A tryptophan set in a helix is the landmark of this site on the ESAT-6-like protein of Pauljensenia hongkongensis. Nonpolar side chains and two acidic residues lie nearby, and a loop supplies a second tryptophan.

Target sequence: MAGMEVGAGAFDFAISTVNGSSDNLTRNLNAIRGVIEGARGIWKGAAAATFQQLMTEWDQDVNNTIKALTEYVDKLNDMKRGYASTEEEAASRLKRTTSAGDYSGSF

Starting binder, a 79-residue minibinder: SMLEELREVARKMGRERFRKIVDALIDRFIPNPRLRRLSKKFAAESGEDGLALMALLVLKGSLSEEEARRMLDYIKRQA

Predicted structure:
Amino acid sequence: MAGMEVGAGAFDFAISTVNGSSDNLTRNLNAIRGVIEGARGIWKGAAAATFQQLMTEWDQDVNNTIKALTEYVDKLNDMKRGYASTEEEAASRLKRTTSAGDYSGSF
Amino acid sequence: SMLEELREVARKMGRERFRKIVDALIDRFIPNPRLRRLSKKFAAESGEDGLALMALLVLKGSLSEEEARRMLDYIKRQA
């Protein structure tokens, strides 16, 4: 059963955390959209115009944040793959030349 | 519903007192300066029903459902 390297586990934790944040934002966006639907037709005049502007901009802000988080997750996945490959290579070299104690420190 | 509960709090406290609660919620939970400004503008233009709606938006848009319920219960105790 192949285990993940300690460094790869740190990337998995970061990815999970960011995905959790993205999920929370999505739920909040759906909640906001539900409030908009329930409030439809309740207010008229200047307050209604300001409400529509606020809802439009809030929706846009949340969507932009989710997009940025998605891009960040993509980067973390790329880093994880590069890190795992490098660590496997380093570990293979160290088996031949160093004590396990010297290798175990920093990950 | 949470909206009906907030409308009742607004009615009991009156617009001026409840507006202060809404402003505090906006300051605490909306970090984006543009959204914060628009939220306060809406609140300034609103009566009790609009203020209740604004409070609902902050709670639902910023918090988990459990956190929103706890905050609402806290707000109700202020009335």
């Amino acid at each position: 059963m192949a285990g993940m390297e300690v460094g790869a586990g740190a990337f998995d934790f970061a990815i999970s955390t960011v995905n959790g944040s993205s999920d929370n934002l999505t739920r909040n966006l759906n909640a906001i959209r539900g409030v908009i639907e329930g409030a439809r037709g309740i207010w008229k005049g200047a307050a209604a115009a300001t409400f529509q502007q606020l809802m439009t901009e809030w929706d846009q802000d949340v969507n932009n944040t989710i997009k940025a988080l998605t891009e960040y997750v993509d980067k973390l996945n790329d880093m994880k793959r590069g890190y795992a490959s490098t660590e496997e290579e380093a570990a293979s070299r160290l088996k031949r030349t160093t004590s396990a104690g010297d290798y175990s420190g920093s990950f | 519903s949470m909206l009906e509960e907030l409308r009742e709090v607004a009615r009991k406290m009156g617009r001026e007192r409840f507006r202060k609660i809404v402003d505090a919620l906006i300051d605490r939970f909306i970090p984006n300066p543009r959204l914060r400004r628009l939220s306060k503008k809406f609140a300034a233009e609103s009566g009790e029903d609009g203020l209740a709606l604004m409070a609902l938006l902050v709670l639902k848009g910023s918090l988990s459902e459990e956190e929103a319920r706890r905050m609402l219960d806290y707000i109700k105790r202020q009335a």

All structures here are computed, and each effect comes from comparing predicted interfaces, with nothing measured. The starting binder, our first lead, meets the target mainly through helices 3 and 4.

## Trial 1

Is the L38→F/S46→K variant predicted to bind less well than the current lead? Yes, far less well. In the lead, binder L38 in helix 3 rests against target Q53, L54 and E57, while loop residue S46 only grazes target A47. The variant cannot be placed reliably. A rigid ring may fit poorly where leucine sits, but the new lysine could also be responsible.

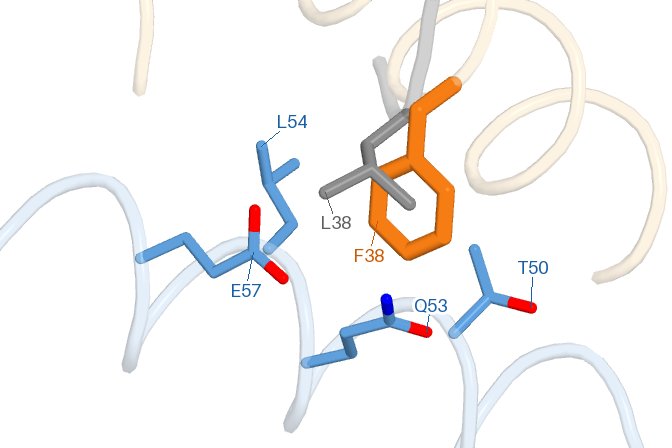
L38→F, laid onto the earlier pose near target T50, Q53, L54 and E57, with the old side chain gray, the new one orange and target residues blue. In every panel, a dashed line is a polar contact in that particular model; the discussion ignores those that don't recur across predictions.

## Trial 2

Should L38→F/L53→I be considered a predicted downgrade? Yes, a large one. Binder L53 in helix 4 normally nestles against target A39, W43 and F51. Isoleucine keeps its greasy character, yet no dependable pose emerges. Suspicion falls on F38, shared with the previous trial, though it is not tested alone.

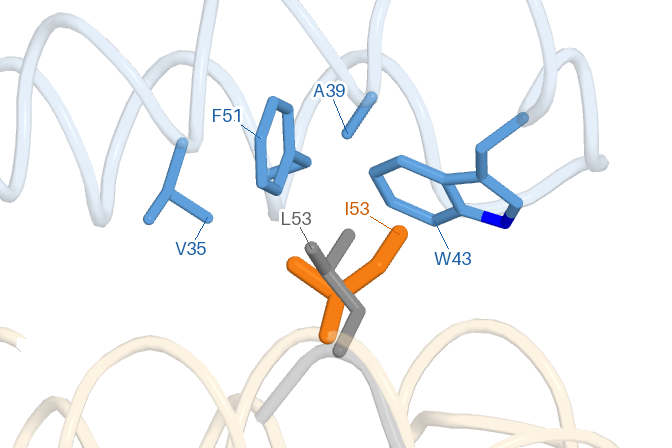
L53→I beside target V35, A39, W43 and F51.

## Trial 3

In which direction does K60→M push predicted binding? Downward. Methionine at this helix 4 position touches target A31 just as lysine does, but binder I30 loses its contact with target W58. Removing the charge brings no new packing, and the local contacts do not explain the loss elsewhere.

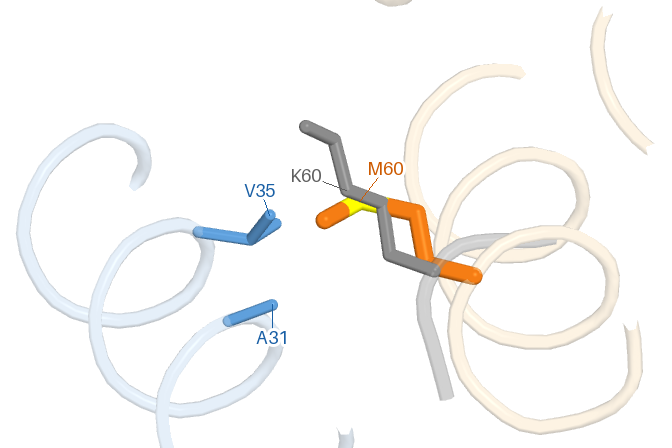
K60→M beside target A31 and V35.

## Trial 4

Hypothetically, would I30→F/E45→T make the binder worse or better? Much worse in the model, which finds no convincing arrangement. In the lead, loop residue I30 leans on target W58, and E45 in helix 3 touches target A46 and A47 while hydrogen-bonding to T50. Threonine may be too short for that bond, or phenylalanine too bulky beside the tryptophan.

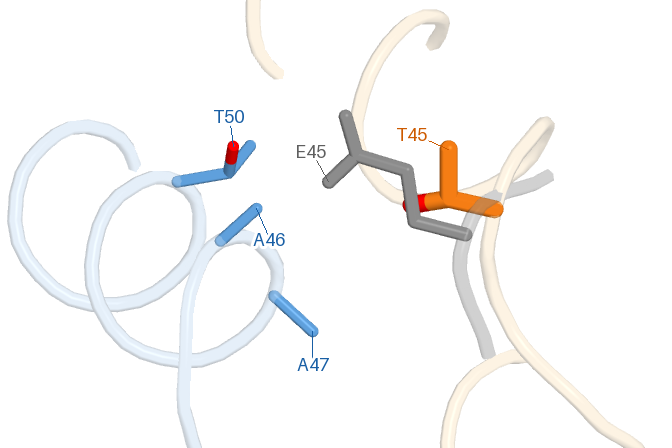
E45→T beside target A46, A47 and T50.

## Trial 5

Would you expect G50→R/V58→S to push affinity up or down? Sharply down, by prediction. Neither helix 4 residue contributes much directly: binder G50 has no lasting contact, and V58 only brushes target W58. Still, the pose becomes uncertain. Arginine might be hard to accommodate, or serine might weaken the helix, but the contacts cannot say.

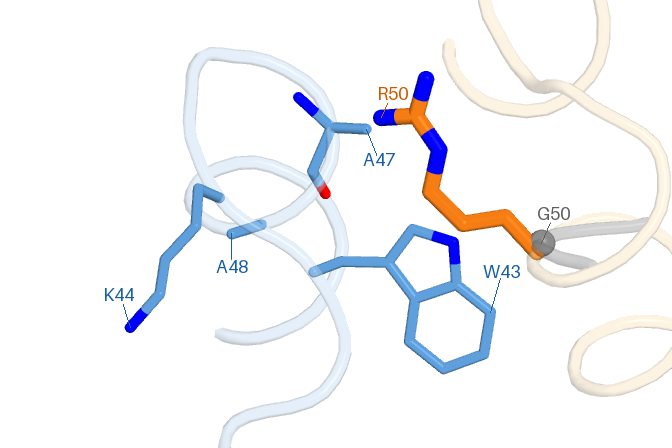
G50→R, laid onto the earlier pose near target W43, K44, A47 and A48.

## Trial 6

What is the binding consequence of L35→F/L63→Q? Greatly reduced binding, as modelled. Binder F35 in helix 3 keeps leucine's partners, target E57, W58 and D61, and loop position 63 still skims target N28. Nearby, however, binder I30 leaves target W58, N32 loses its hydrogen bond to target D61, and R34 stops packing against target E57. The larger ring may displace its neighbours, although Q63 cannot be cleared.

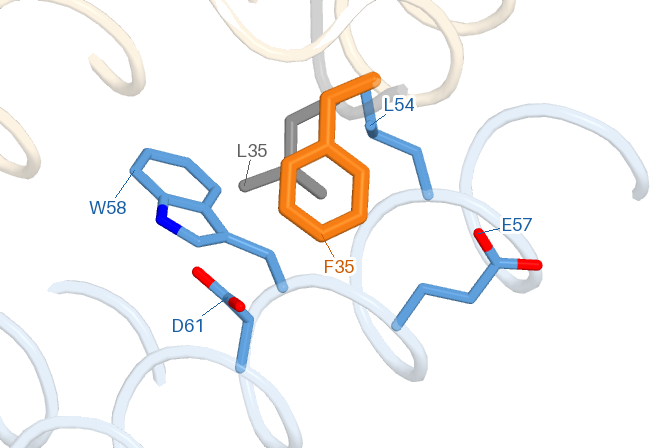
L35→F beside target L54, E57, W58 and D61.

## Trial 7

Does the F42→W/K60→R variant bind less well than the current lead? Yes, far less well in the prediction, with no trustworthy pose. Binder F42 in helix 3 had fitted against target A47, T50 and F51, and K60 against target A31. Both replacements keep the general chemistry but add bulk, so crowding at either place is plausible.

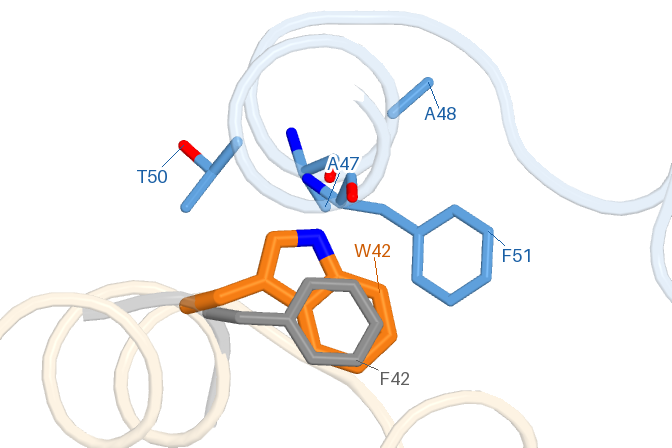
F42→W, laid onto the earlier pose near target A47, A48, T50 and F51.

## Trial 8

Does S62→T count as a downgrade? No, it is a predicted upgrade. Binder S62 in helix 4 makes only glancing contact with target N28 and W58, whereas threonine packs against W58. Its extra methyl group probably supplies nonpolar surface for the ring while the hydroxyl is retained. T62 joins the current lead.

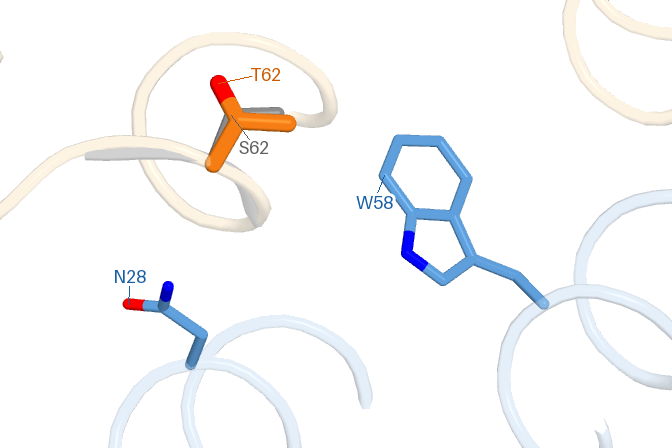
S62→T beside target N28 and W58.

## Trial 9

Which way does L38→F/S46→E move computed binding? Steeply downward. The variant has no reliable pose, so binder L38's packing against target Q53, L54 and E57 has no clear replacement. Position 46, at the fringe by target A47, has now carried both charges with the same result, which points further toward F38.

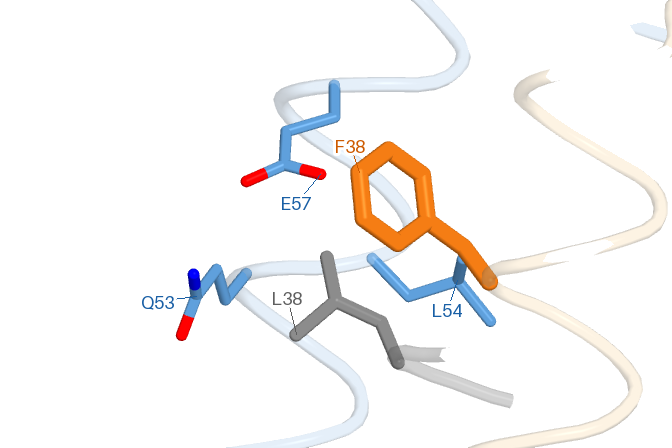
L38→F beside target Q53, L54 and E57.

## Trial 10

Would E45→Y/G61→S make the binder worse or better? Far worse, the model suggests, and its placement becomes doubtful. Tyrosine replaces the carboxylate of binder E45, which hydrogen-bonds to target T50. Binder G61 in helix 4 bonds to target N28 through its backbone, a close approach that may leave little room for a side chain. Either mutation could account for the drop.

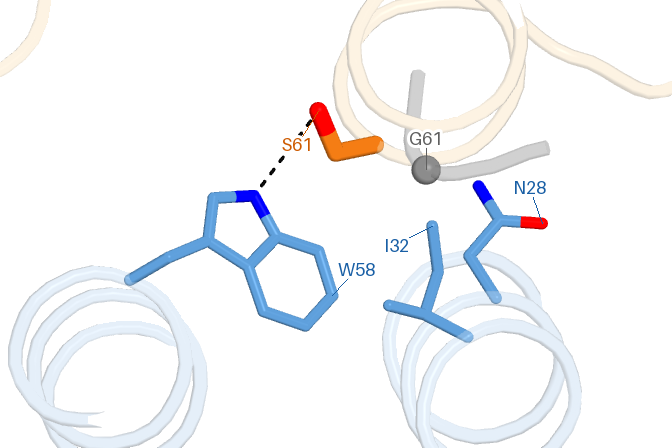
G61→S beside target N28, I32 and W58.

## Trial 11

In your opinion, does K20→R push affinity up or down? Neither direction, it seems from the prediction. This binder position in helix 2 keeps its positive charge and has no persistent target contact before or after. The current lead retains K20.

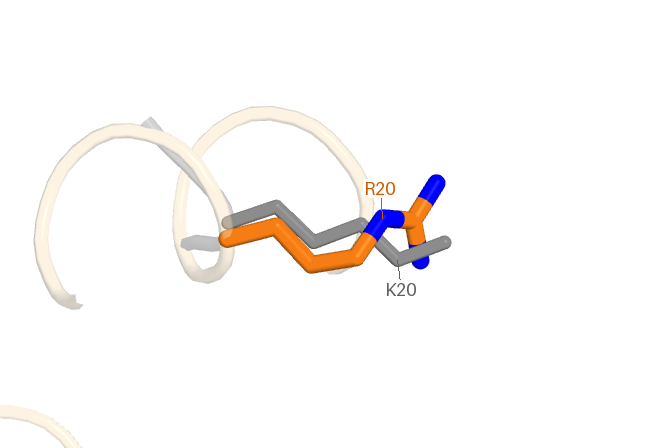
K20→R, with no target residue close enough to be drawn.

## Trial 12

How would you summarise the effect of L38→Y/K60→R? Much weaker predicted binding. Binder Y38 still meets target Q53, L54 and E57, but R60 trades lysine's packing on target A31 for faint contact with N28, A31 and I32. New contacts do appear: binder F42 with target L54, E45 with target T50, and the L63 backbone with target N28. They may reflect a shifted fit, and they show that added contacts need not improve a design.

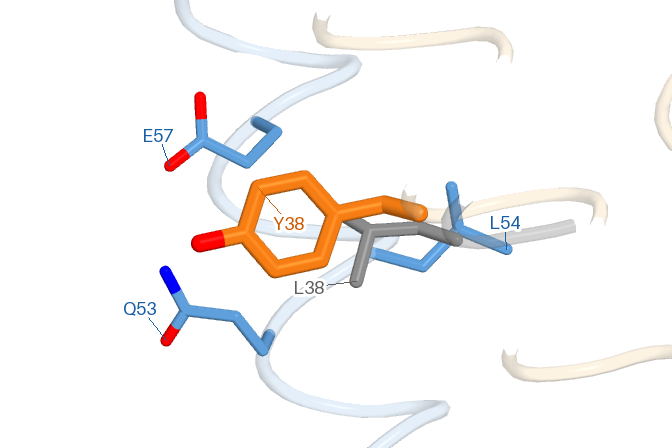
L38→Y beside target Q53, L54 and E57.

## Trial 13

Is the L53→V/L57→V variant expected to bind less well than the current lead? No, it is expected to bind better. In helix 4, binder V53 keeps target A39, W43 and F51 but releases V35. V57 keeps target M55 and W58, exchanging I32 and L54 for F51. Binder D49 also gains contact with target I42. Shorter nonpolar side chains may let the helix settle more comfortably, though the credit belongs to the pair. Both valines are carried forward.

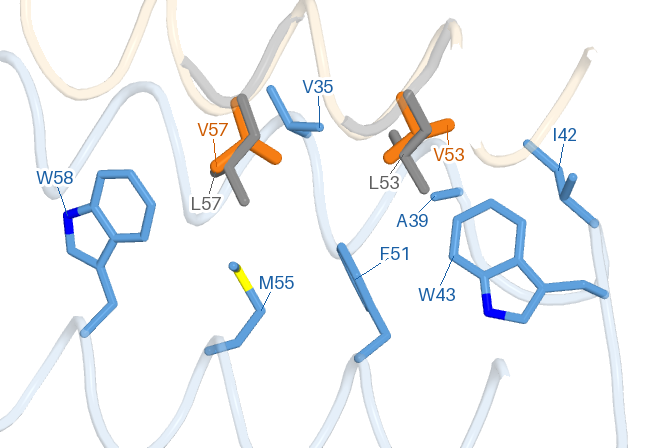
L53→V/L57→V among target V35, A39, I42, W43, F51, M55 and W58.

## Trial 14

Should we regard R34→L/K41→N as a downgrade? Yes, a severe one in the model, leaving the pose unresolved. In helix 3, binder R34 packs against target E57 and forms a salt bridge that leucine cannot make. Asparagine also lacks the long stem that binder K41 lays against target T50. Both losses could matter.

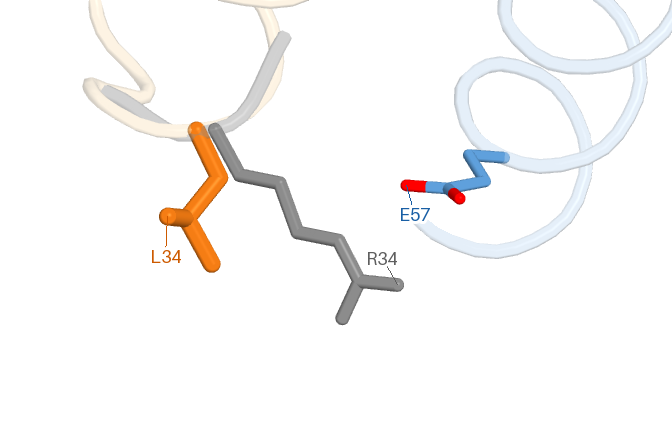
R34→L, laid onto the earlier pose near target E57.

## Trial 15

In which direction does M2→E/G50→Q push modelled binding? Upward. Binder G50 only grazes target W43, but glutamine packs against target I42 and hydrogen-bonds to its backbone. Loops often leave backbone groups available to such an amide. Binder V53 gains target I42 as D49 loses it, and V57 gains target I32 and V35 while losing M55. Position 2 in helix 1 makes no steady contact either way, so Q50 is the likelier cause, though it is not isolated. Both mutations enter the current lead.

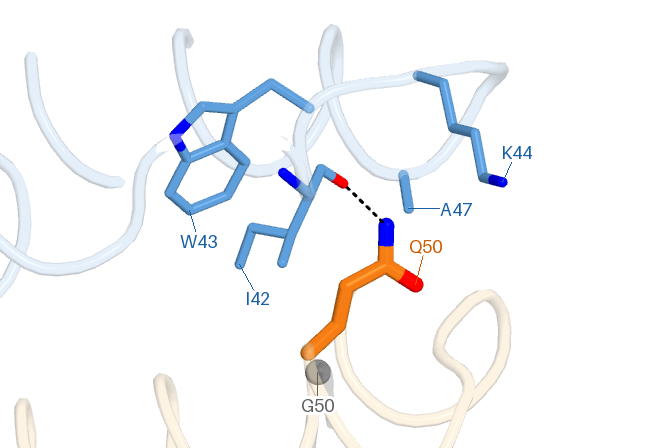
G50→Q beside target I42, W43, K44 and A47.

## Trial 16

Suppose we make V57→L/T62→S: is the binder worse or better? Worse, by prediction. Both positions return to their starting residues. Binder L57 keeps target I32, V35 and F51 but touches M55 in place of W58, and S62 gives up target W58 for a light touch on N28. Losing this tryptophan packing is a likely cause, consistent with trial 8.

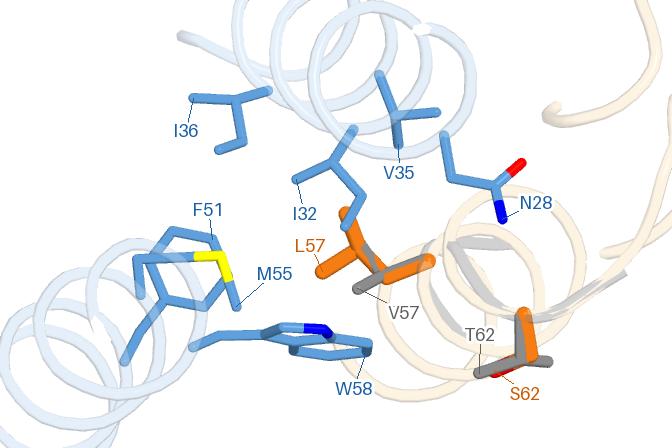
V57→L/T62→S among target N28, I32, V35, I36, F51, M55 and W58.

## Trial 17

Do you think L38→I/Q50→I raises or lowers affinity? It lowers predicted affinity greatly, and no credible pose remains. Isoleucine's side chain cannot make binder Q50's hydrogen bond to the target I42 backbone. At binder position 38, branching closer to the backbone may disturb the fit against target Q53, L54 and E57. The two effects cannot be separated.

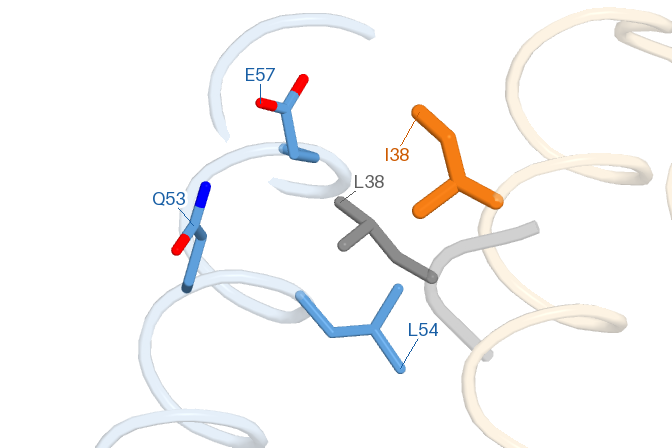
L38→I beside target Q53, L54 and E57.

## Trial 18

What does V53→M/V57→N mean for binding? A large predicted reduction, with no well-defined complex. Binder V53 had packed against target A39, I42 and W43, and V57 against target I32, V35, F51 and W58. Methionine may be too long for the first patch, while asparagine brings a polar amide into the second, where burial is probably costly.

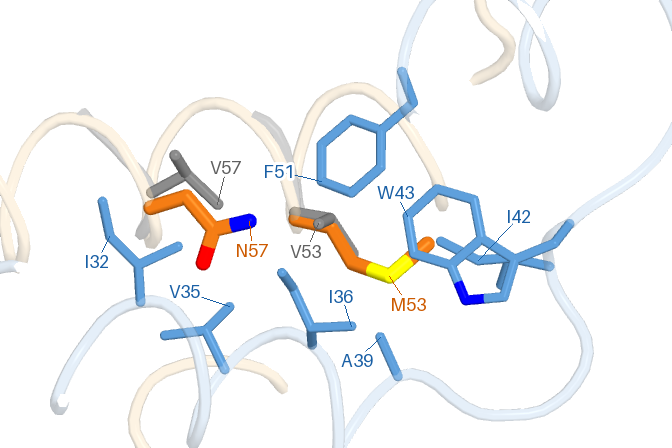
V53→M/V57→N, laid onto the earlier pose among target I32, V35, I36, A39, I42, W43 and F51.

## What the target wants

The best design overall comes from trial 15 and carries M2→E/G50→Q/L53→V/L57→V/S62→T. It is predicted to bind far better than the start, with a confidently modelled interface.

Final sequence: SELEELREVARKMGRERFRKIVDALIDRFIPNPRLRRLSKKFAAESGEDQLAVMALVVLKGTLSEEEARRMLDYIKRQA

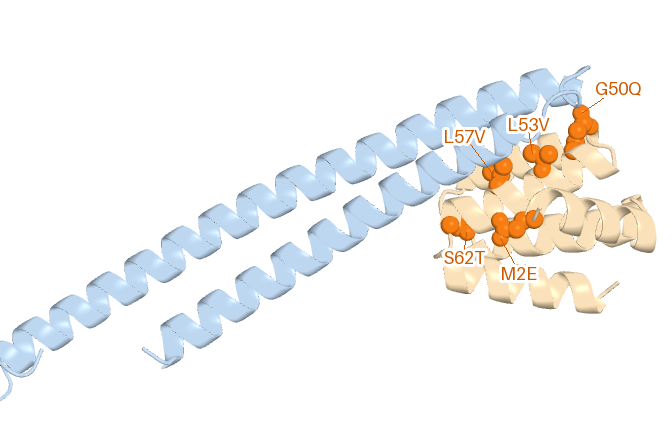
The final complex, with the target pale blue, the binder pale orange and side chains that differ from the start as orange spheres.

Along binder helix 4, the predictions favor compact nonpolar side chains: V53 against target A39, I42 and W43, and V57 against target I32, V35, F51 and W58. They also favor T62 on target W58, and an amide at position 50 that reaches the target I42 backbone. Binder M54 and L56 add packing but were never varied, while K60 and G61 are best retained near target A31 and N28.

In helix 3 and the loop before it, the predictions favor the original residues. Binder I30, L35, L38 and F42 provide nonpolar packing, and K41 rests on target T50. Three polar links accompany them: binder N32 to target D61, R34 to target E57, and E45 to target T50.

The changes to avoid appear to be larger rings at binder positions 35, 38 and 42, polarity at 57, and removal of those polar links. Most of these cautions come from paired mutations, so the blame on any single residue remains an inference.